Nanobody variants against a calcium-binding protein from Actinomycetota

The starting design was a 117-residue nanobody (VHH) that had no reliably modelled position on its target, a calcium-binding protein from Actinomycetota. All structures and binding changes here were computed, with each variant judged on its predicted interface, and none was measured.

Target sequence: MHSDDDLDELIERIAVDAYGDEGYWCFLQAIENETTSPIPATLVGVPVHLTGIDFDGDERRGLVANVERDGHATTISILDIALPDPQQTTAHVIAAYQRWLGLT

Starting nanobody: QVQLAESGGGLVQPGGSLRLSCSASGGTGIFNRMGWYRQAPGKQRELVASIRSGWTVSTNYADSVKGRFTISRDNVEKRVYLEMNNLKPEDTAVYYCNAFNDFAMYWGQGTQVTVSS

The predicted pose of the binder on its target:
Amino acid sequence: MHSDDDLDELIERIAVDAYGDEGYWCFLQAIENETTSPIPATLVGVPVHLTGIDFDGDERRGLVANVERDGHATTISILDIALPDPQQTTAHVIAAYQRWLGLT
Amino acid sequence: QVQLAESGGGLVQPGGSLRLSCSASGGTGIFNRMGWYRQAPGKQRELVASIRSGWTVSTNYADSVKGRFTISRDNVEKRVYLEMNNLKPEDTAVYYCNAFNDFAMYWGQGTQVTVSS
Repeated sequence: MHSDDDLDELIERIAVDAYGDEGYWCFLQAIENETTSPIPATLVGVPVHLTGIDFDGDERRGLVANVERDGHATTISILDIALPDPQQTTAHVIAAYQRWLGLT
Repeated sequence: QVQLAESGGGLVQPGGSLRLSCSASGGTGIFNRMGWYRQAPGKQRELVASIRSGWTVSTNYADSVKGRFTISRDNVEKRVYLEMNNLKPEDTAVYYCNAFNDFAMYWGQGTQVTVSS
């Protein structure tokens, strides 16, 4: 439940005065601050656990998520995961990231 | 309250080396990412190198400096270093220390690096 105005306000708080790739680091920090342990997610409808996030400097790929299922781990774009509760804080910050990228 | 202080800049000939240092003081909490950006006159500020210890410990380098620059951290002090080898005129810039804690992103005042014969 995130209005465009709510997301724009959050973007300004997270990435104020950010330039170039700095916004990616700002959002990485913001998402990490809200994520305290492995949390459930889906990857194209498949249940996984979100176990970490990172940024490797590749702006085309953007923020990446480490996900795990049945002992198998992989790294994918954070844009490819969904969280079950869109009102949880982690989902809210990810939504702000998507809007900052211009995807929503 | 957080202050970042850079040192180690200067004038060096092409092919030379410099070591930048940055120390963080003030504030509470842990700086989980520290790094270096640079800005040449008339250009946008760009990432040079970073080191972070979030969920994962990782380093990142700009493609233009890979193999020549090395970032490292002092485990005892709140310090980050940038060892710069095989310097080129294109590396001439003001180098800024950058750090993140749980609350904000912080910048140092910058140190000039000039690579010229």

Numbering runs sequentially along each chain and follows no antibody scheme. Every replacement was in the binder, and each mutant was built on and compared with the best design so far, called the reference.

R52S/G54E/D102T changed two CDR2 residues and one in CDR3, none with assignable contacts. Predicted binding was reduced. The mutant also lacked a dependable pose, so no structural cause could be given.

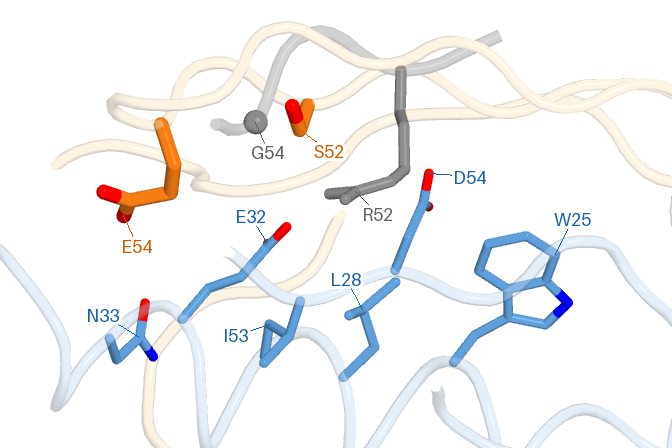
R52S and G54E near target Trp25, Glu32 and Asp54, with old side chains gray, new ones orange and target residues blue. The close-ups each come from a single predicted structure, whose polar contacts are dashed; the discussion ignores those that don't recur across predictions.

R33M/R52S/S58T removed arginines from CDR1 and CDR2 and added a methyl group at 58, all at positions without known partners. Introduced into the reference, it produced a predicted loss in binding. Placement remained uncertain.

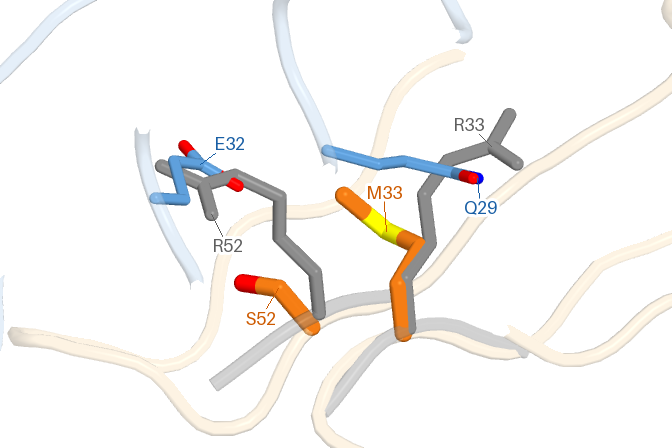
R52S and R33M with target Gln29 and Glu32, the old binder laid onto the new pose.

N32D turned a CDR1 amide with no established contacts into an acid of similar shape. Per the model, binding moved neither up nor down, and the binder remained unplaced.

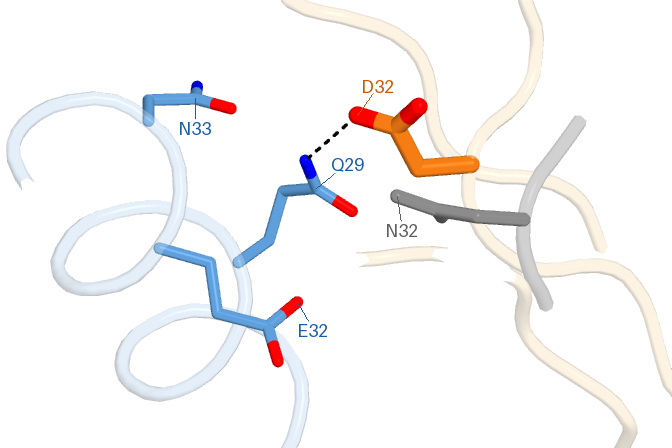
N32D with target Gln29, Glu32 and Asn33.

D102N made the opposite exchange in CDR3, where Asp102 had no defined partner. The modelled association seemed to hold. Removing this charge did not settle the pose.

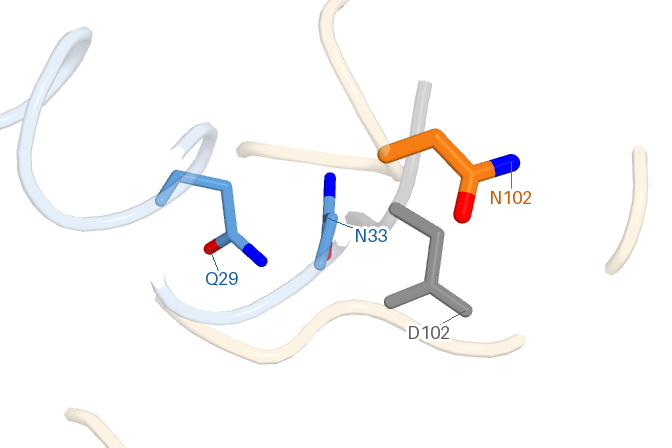
D102N with target Gln29 and Asn33.

R52V put a short, branched hydrocarbon in place of Arg52, whose contacts were still unknown. Binding was predicted to fall, again without a trustworthy pose. Losing a positive charge may have been costly against this acidic target.

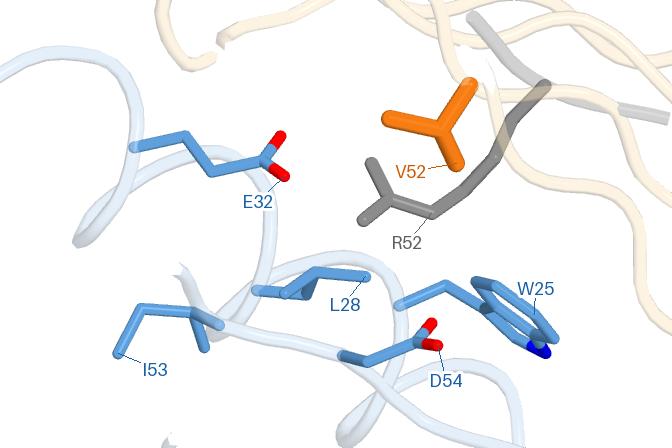
R52V with target Trp25, Leu28, Glu32, Ile53 and Asp54.

R33K/R52S replaced two arginines of undetermined role, keeping the charge only at 33. It brought a loss in computed binding and no clear pose. Every mutant lacking a basic residue at 52 had now fared worse, though only R52V isolated that position.

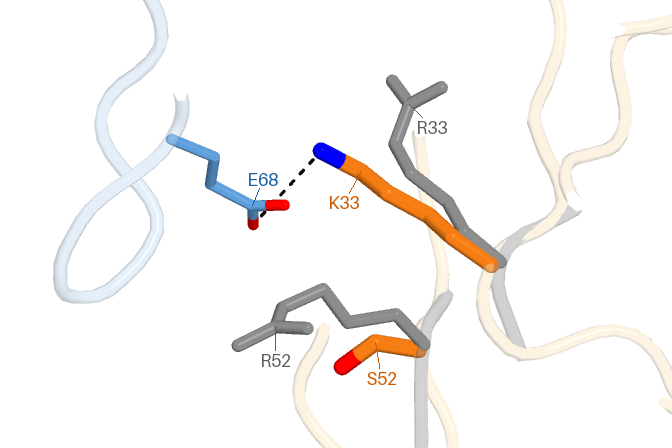
R52S and R33K with target Glu68, the old binder laid onto the new pose.

N32L/N101S replaced asparagines in CDR1 and CDR3, neither with known contacts. Per the model, binding moved sharply upward, and this mutant became the reference. A well-defined pose emerged, with Leu32 against the target's helical Trp25, Leu28 and Gln29, and Ser101 grazing Gln29. Leucine plausibly suited that largely nonpolar patch better than an amide, but the two replacements were not tested separately.

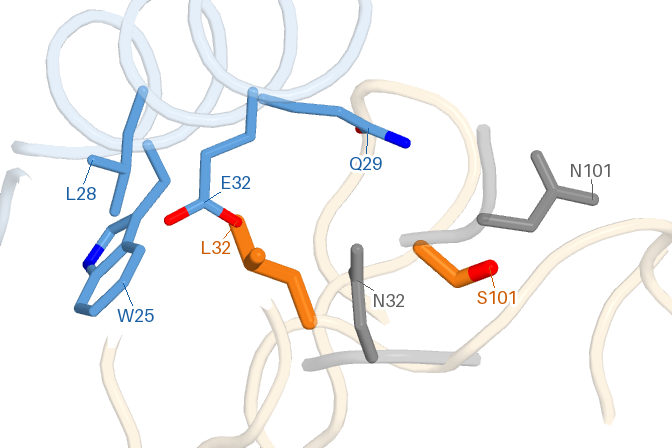
N32L and N101S with target Trp25, Leu28, Gln29 and Glu32.

In S58L/F100W/D102S, the outgoing Ser58 had hydrogen-bonded to target Asp54, Phe100 had rested on Trp25, Cys26 and Gln29, and Asp102 had skimmed Gln29. The modelled association deteriorated severely, and the pose became uncertain. Leucine could not make the serine's bond and tryptophan may have crowded the helix, though neither effect was isolated.

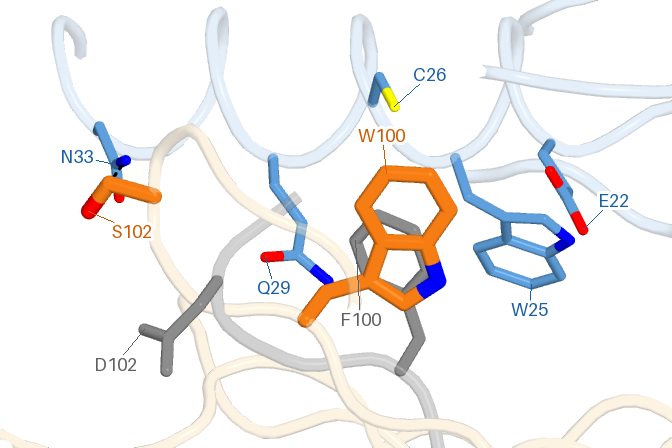
F100W and D102S with target Glu22, Trp25, Cys26, Gln29 and Asn33.

G54D/F100Y/S101N altered Gly54, which brushed target Glu32, the helix-bound Phe100, and Ser101 at the edge of Gln29. Predicted binding was greatly reduced, with no reliable pose left. An acid beside Glu32, an added hydroxyl against the helix or the restored asparagine could each have been responsible.

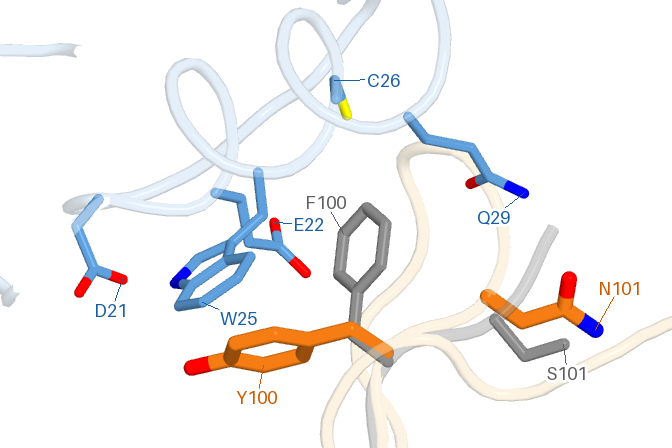
F100Y and S101N with target Trp25, Cys26 and Gln29, the variant laid onto the earlier pose.

T56N replaced a CDR2 threonine that hydrogen-bonded to the backbone of target Ile53 and lay against Asp54, both in a strand. It produced a predicted loss in binding. Asn56 only grazed Thr51, Gly52 and Asn66, so the weaker hold on the strand was the likely cost in this background.

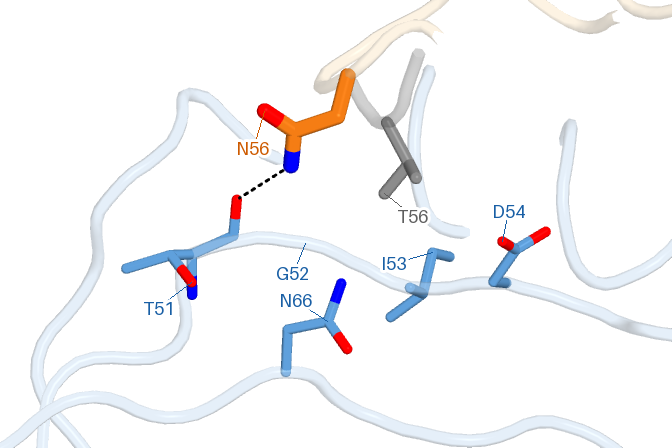
T56N with target Thr51, Gly52, Ile53, Asp54 and Asn66.

R52K changed an arginine that leaned on target Trp25, formed salt bridges with Glu32 and Asp54, and hydrogen-bonded to the Ile53 backbone. Computed binding moved upward, and the mutant became the reference. Lys52 kept the Glu32 salt bridge and lay against Leu28, while neighboring Thr56 loosened its hold on the strand. The contacts did not explain the gain, although the positive charge was preserved.

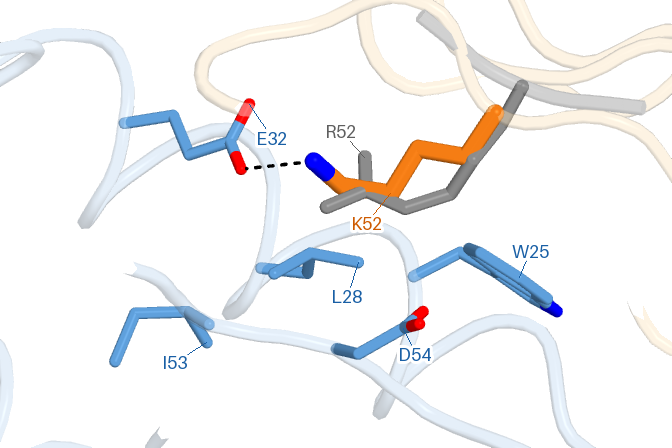
R52K with target Trp25, Leu28, Glu32, Ile53 and Asp54.

R33L/K52G/T56P replaced Arg33, which rested on target Trp25, the salt-bridging Lys52, and Thr56, in light contact with the strand. The association seemed far poorer in the model, and the binder could no longer be placed. Glycine could not pair with Glu32, and proline may have distorted CDR2.

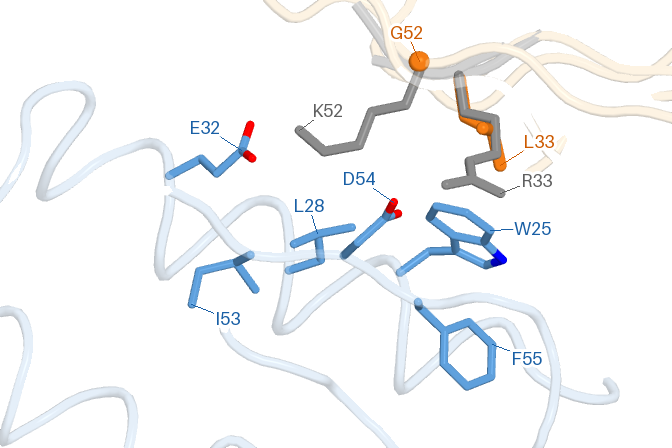
K52G and R33L with target Trp25, Leu28 and Glu32, the variant laid onto the earlier pose.

L32S/G54T/D102W changed Leu32, then seated on target Leu28 and Gln29, along with Gly54 and Asp102, which skimmed Glu32 and Gln29 respectively. Predicted binding fell steeply and the pose was lost. That fitted a need for nonpolar bulk at 32, but the two enlarged side chains could also have interfered.

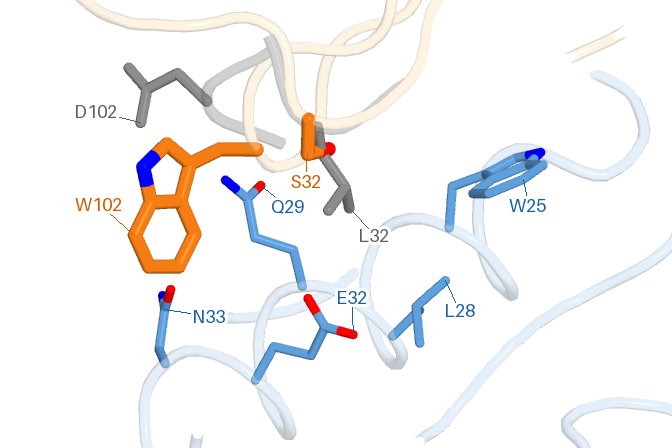
L32S and D102W with target Leu28, Gln29 and Glu32, the variant laid onto the earlier pose.

A104K lengthened a CDR3 residue that lightly touched target Glu22. It produced a gain in predicted binding and was carried forward. Lys104 still only grazed Glu22, with no salt bridge, so longer-range attraction to the acidic surface was a possible explanation.

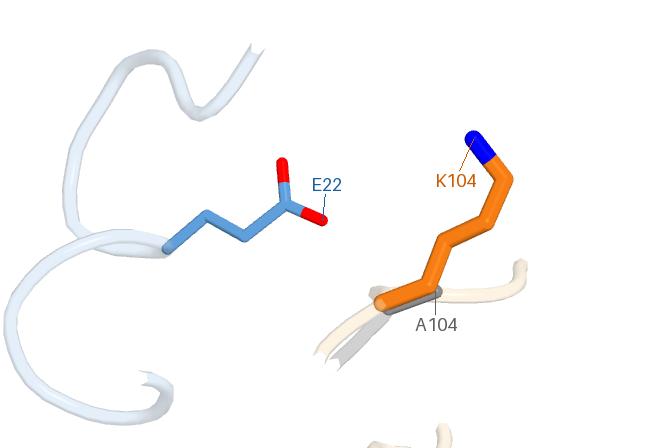
A104K with target Glu22.

T56S/S58Q/S101W replaced Thr56, loosely against the target strand, Ser58, bonded to Asp54, and Ser101, bordering Gln29. Per the model, binding dropped a long way. Ser56 bonded to Asp54 and, like Lys52, to the Ile53 backbone, but Gln58 merely lay against Asp54 and Trp101 found no stable partner. Binder Trp55 and Asn60 lost their bonds to the backbones of target Thr36 and Asp56. The new bonds evidently did not offset the other changes.

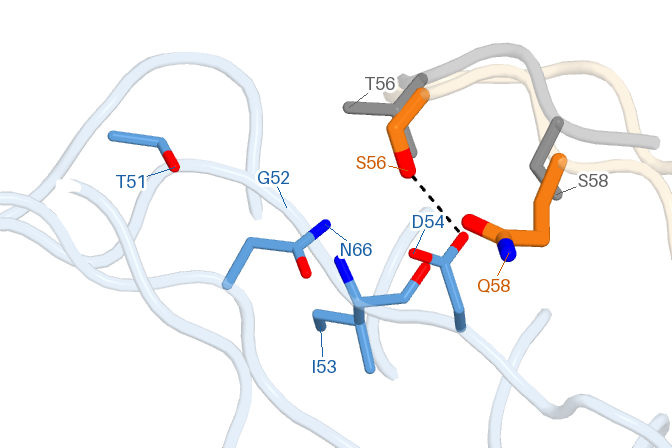
T56S and S58Q with target Thr51, Gly52, Ile53, Asp54 and Asn66.

T56N was tried again, now with Lys52 and Lys104 present and Thr56 only brushing the strand. The modelled association seemed to hold, and the reference was unchanged. Asn56 lay on target Gly52 and, along with Lys52, bonded to the Ile53 backbone. Binder Met105 reached Trp25, while Trp55 lost its bond to Thr36. Unlike before, the threonine had little to give up, which may explain the different outcome.

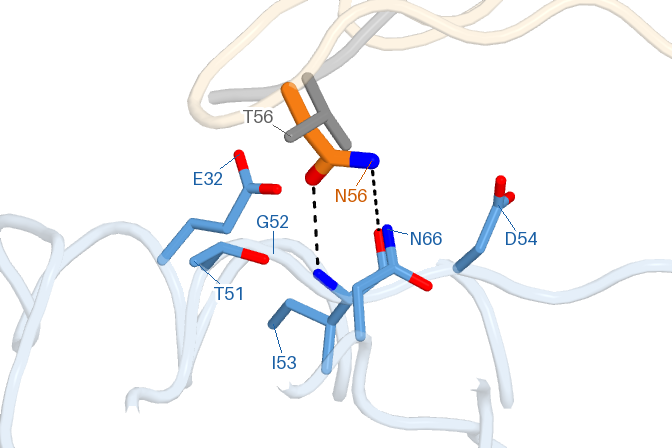
T56N with target Glu32, Gly52, Ile53 and Asp54.

R33M/T56N/F103Y combined that same replacement with changes to Arg33, on target Trp25, and Phe103, on Ile14, Cys26, Gln29 and Ala30. Predicted binding improved, and all three were kept. Met33 stayed on Trp25, and Asn56 and Lys52 bonded to the Ile53 backbone. Tyr103 left Ile14 but added a hydrogen bond to Asn33 and one from its own backbone to Gln29. Framework Tyr37 gained packing and a bond with target Asp21, while the bonds to the Thr36 and Asp56 backbones disappeared. Since T56N alone had been neutral, the gain probably involved Met33, Tyr103 or both.

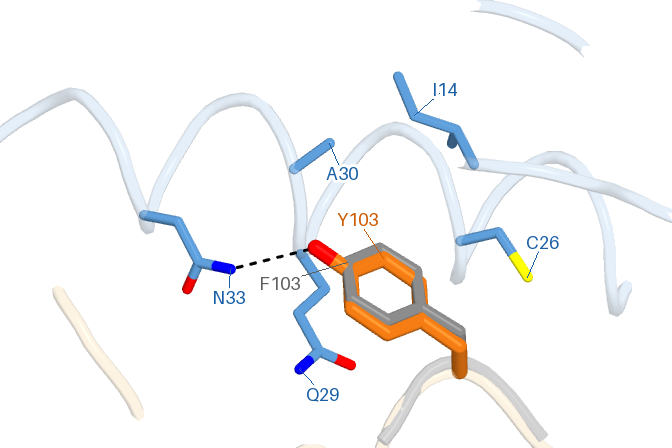
F103Y with target Ile14, Cys26, Gln29, Ala30 and Asn33.

Y103R replaced the tyrosine covering target Cys26, Gln29 and Ala30 and bonded to Gln29 and Asn33. It produced a loss in predicted binding. Arg103 kept only Cys26 and bonded to the Arg13 backbone, and binder Tyr37 no longer rested on Asp21. A flat ring apparently fitted this helical surface better than a flexible cation.

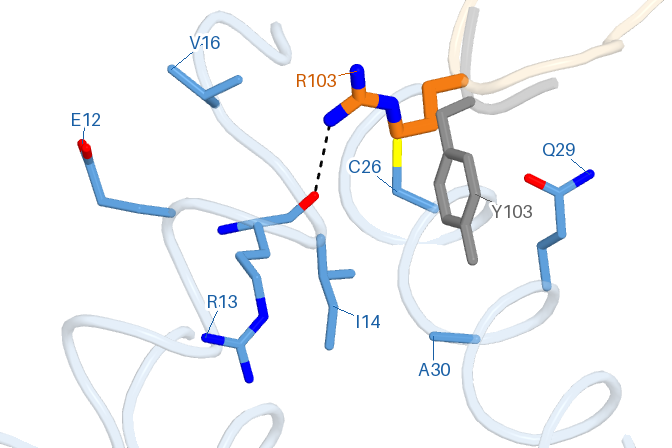
Y103R with target Arg13, Cys26, Gln29 and Ala30.

The best design overall carried N32L/R33M/R52K/T56N/N101S/F103Y/A104K. It had a confidently modelled interface and was predicted to bind far better than the start.

Final nanobody: QVQLAESGGGLVQPGGSLRLSCSASGGTGIFLMMGWYRQAPGKQRELVASIKSGWNVSTNYADSVKGRFTISRDNVEKRVYLEMNNLKPEDTAVYYCNAFSDYKMYWGQGTQVTVSS

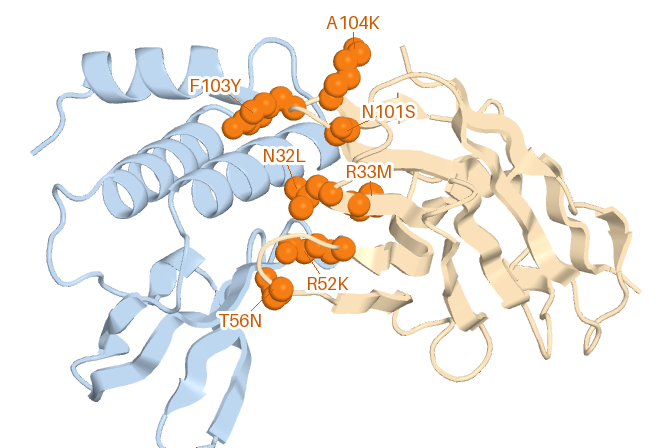
The final complex, with the target pale blue, the binder pale orange and side chains differing from the start as orange spheres.

On the target helix around Trp25, the predictions favored nonpolar cover from binder Leu32, Met33, Phe100 and Met105, and an aromatic ring at 103, where tyrosine also bonded to Asn33. They favored lysine at 52, paired with Glu32, and at 104, near Glu22. Along the target strand, small polar residues served: Asn56 bonded to the Ile53 backbone, and Ser58 and Asn60 to Asp54. Binder Trp55 spanned helix and strand, while framework Tyr37 and Leu47 met Asp21 and Asp56, though none of these three was varied.

The predictions argued against removing the charge at 52 or putting arginine at 103. Shrinking Leu32 and enlarging Gly54, Ser58, Phe100 or Ser101 also looked unfavorable, but that evidence came only from combined replacements.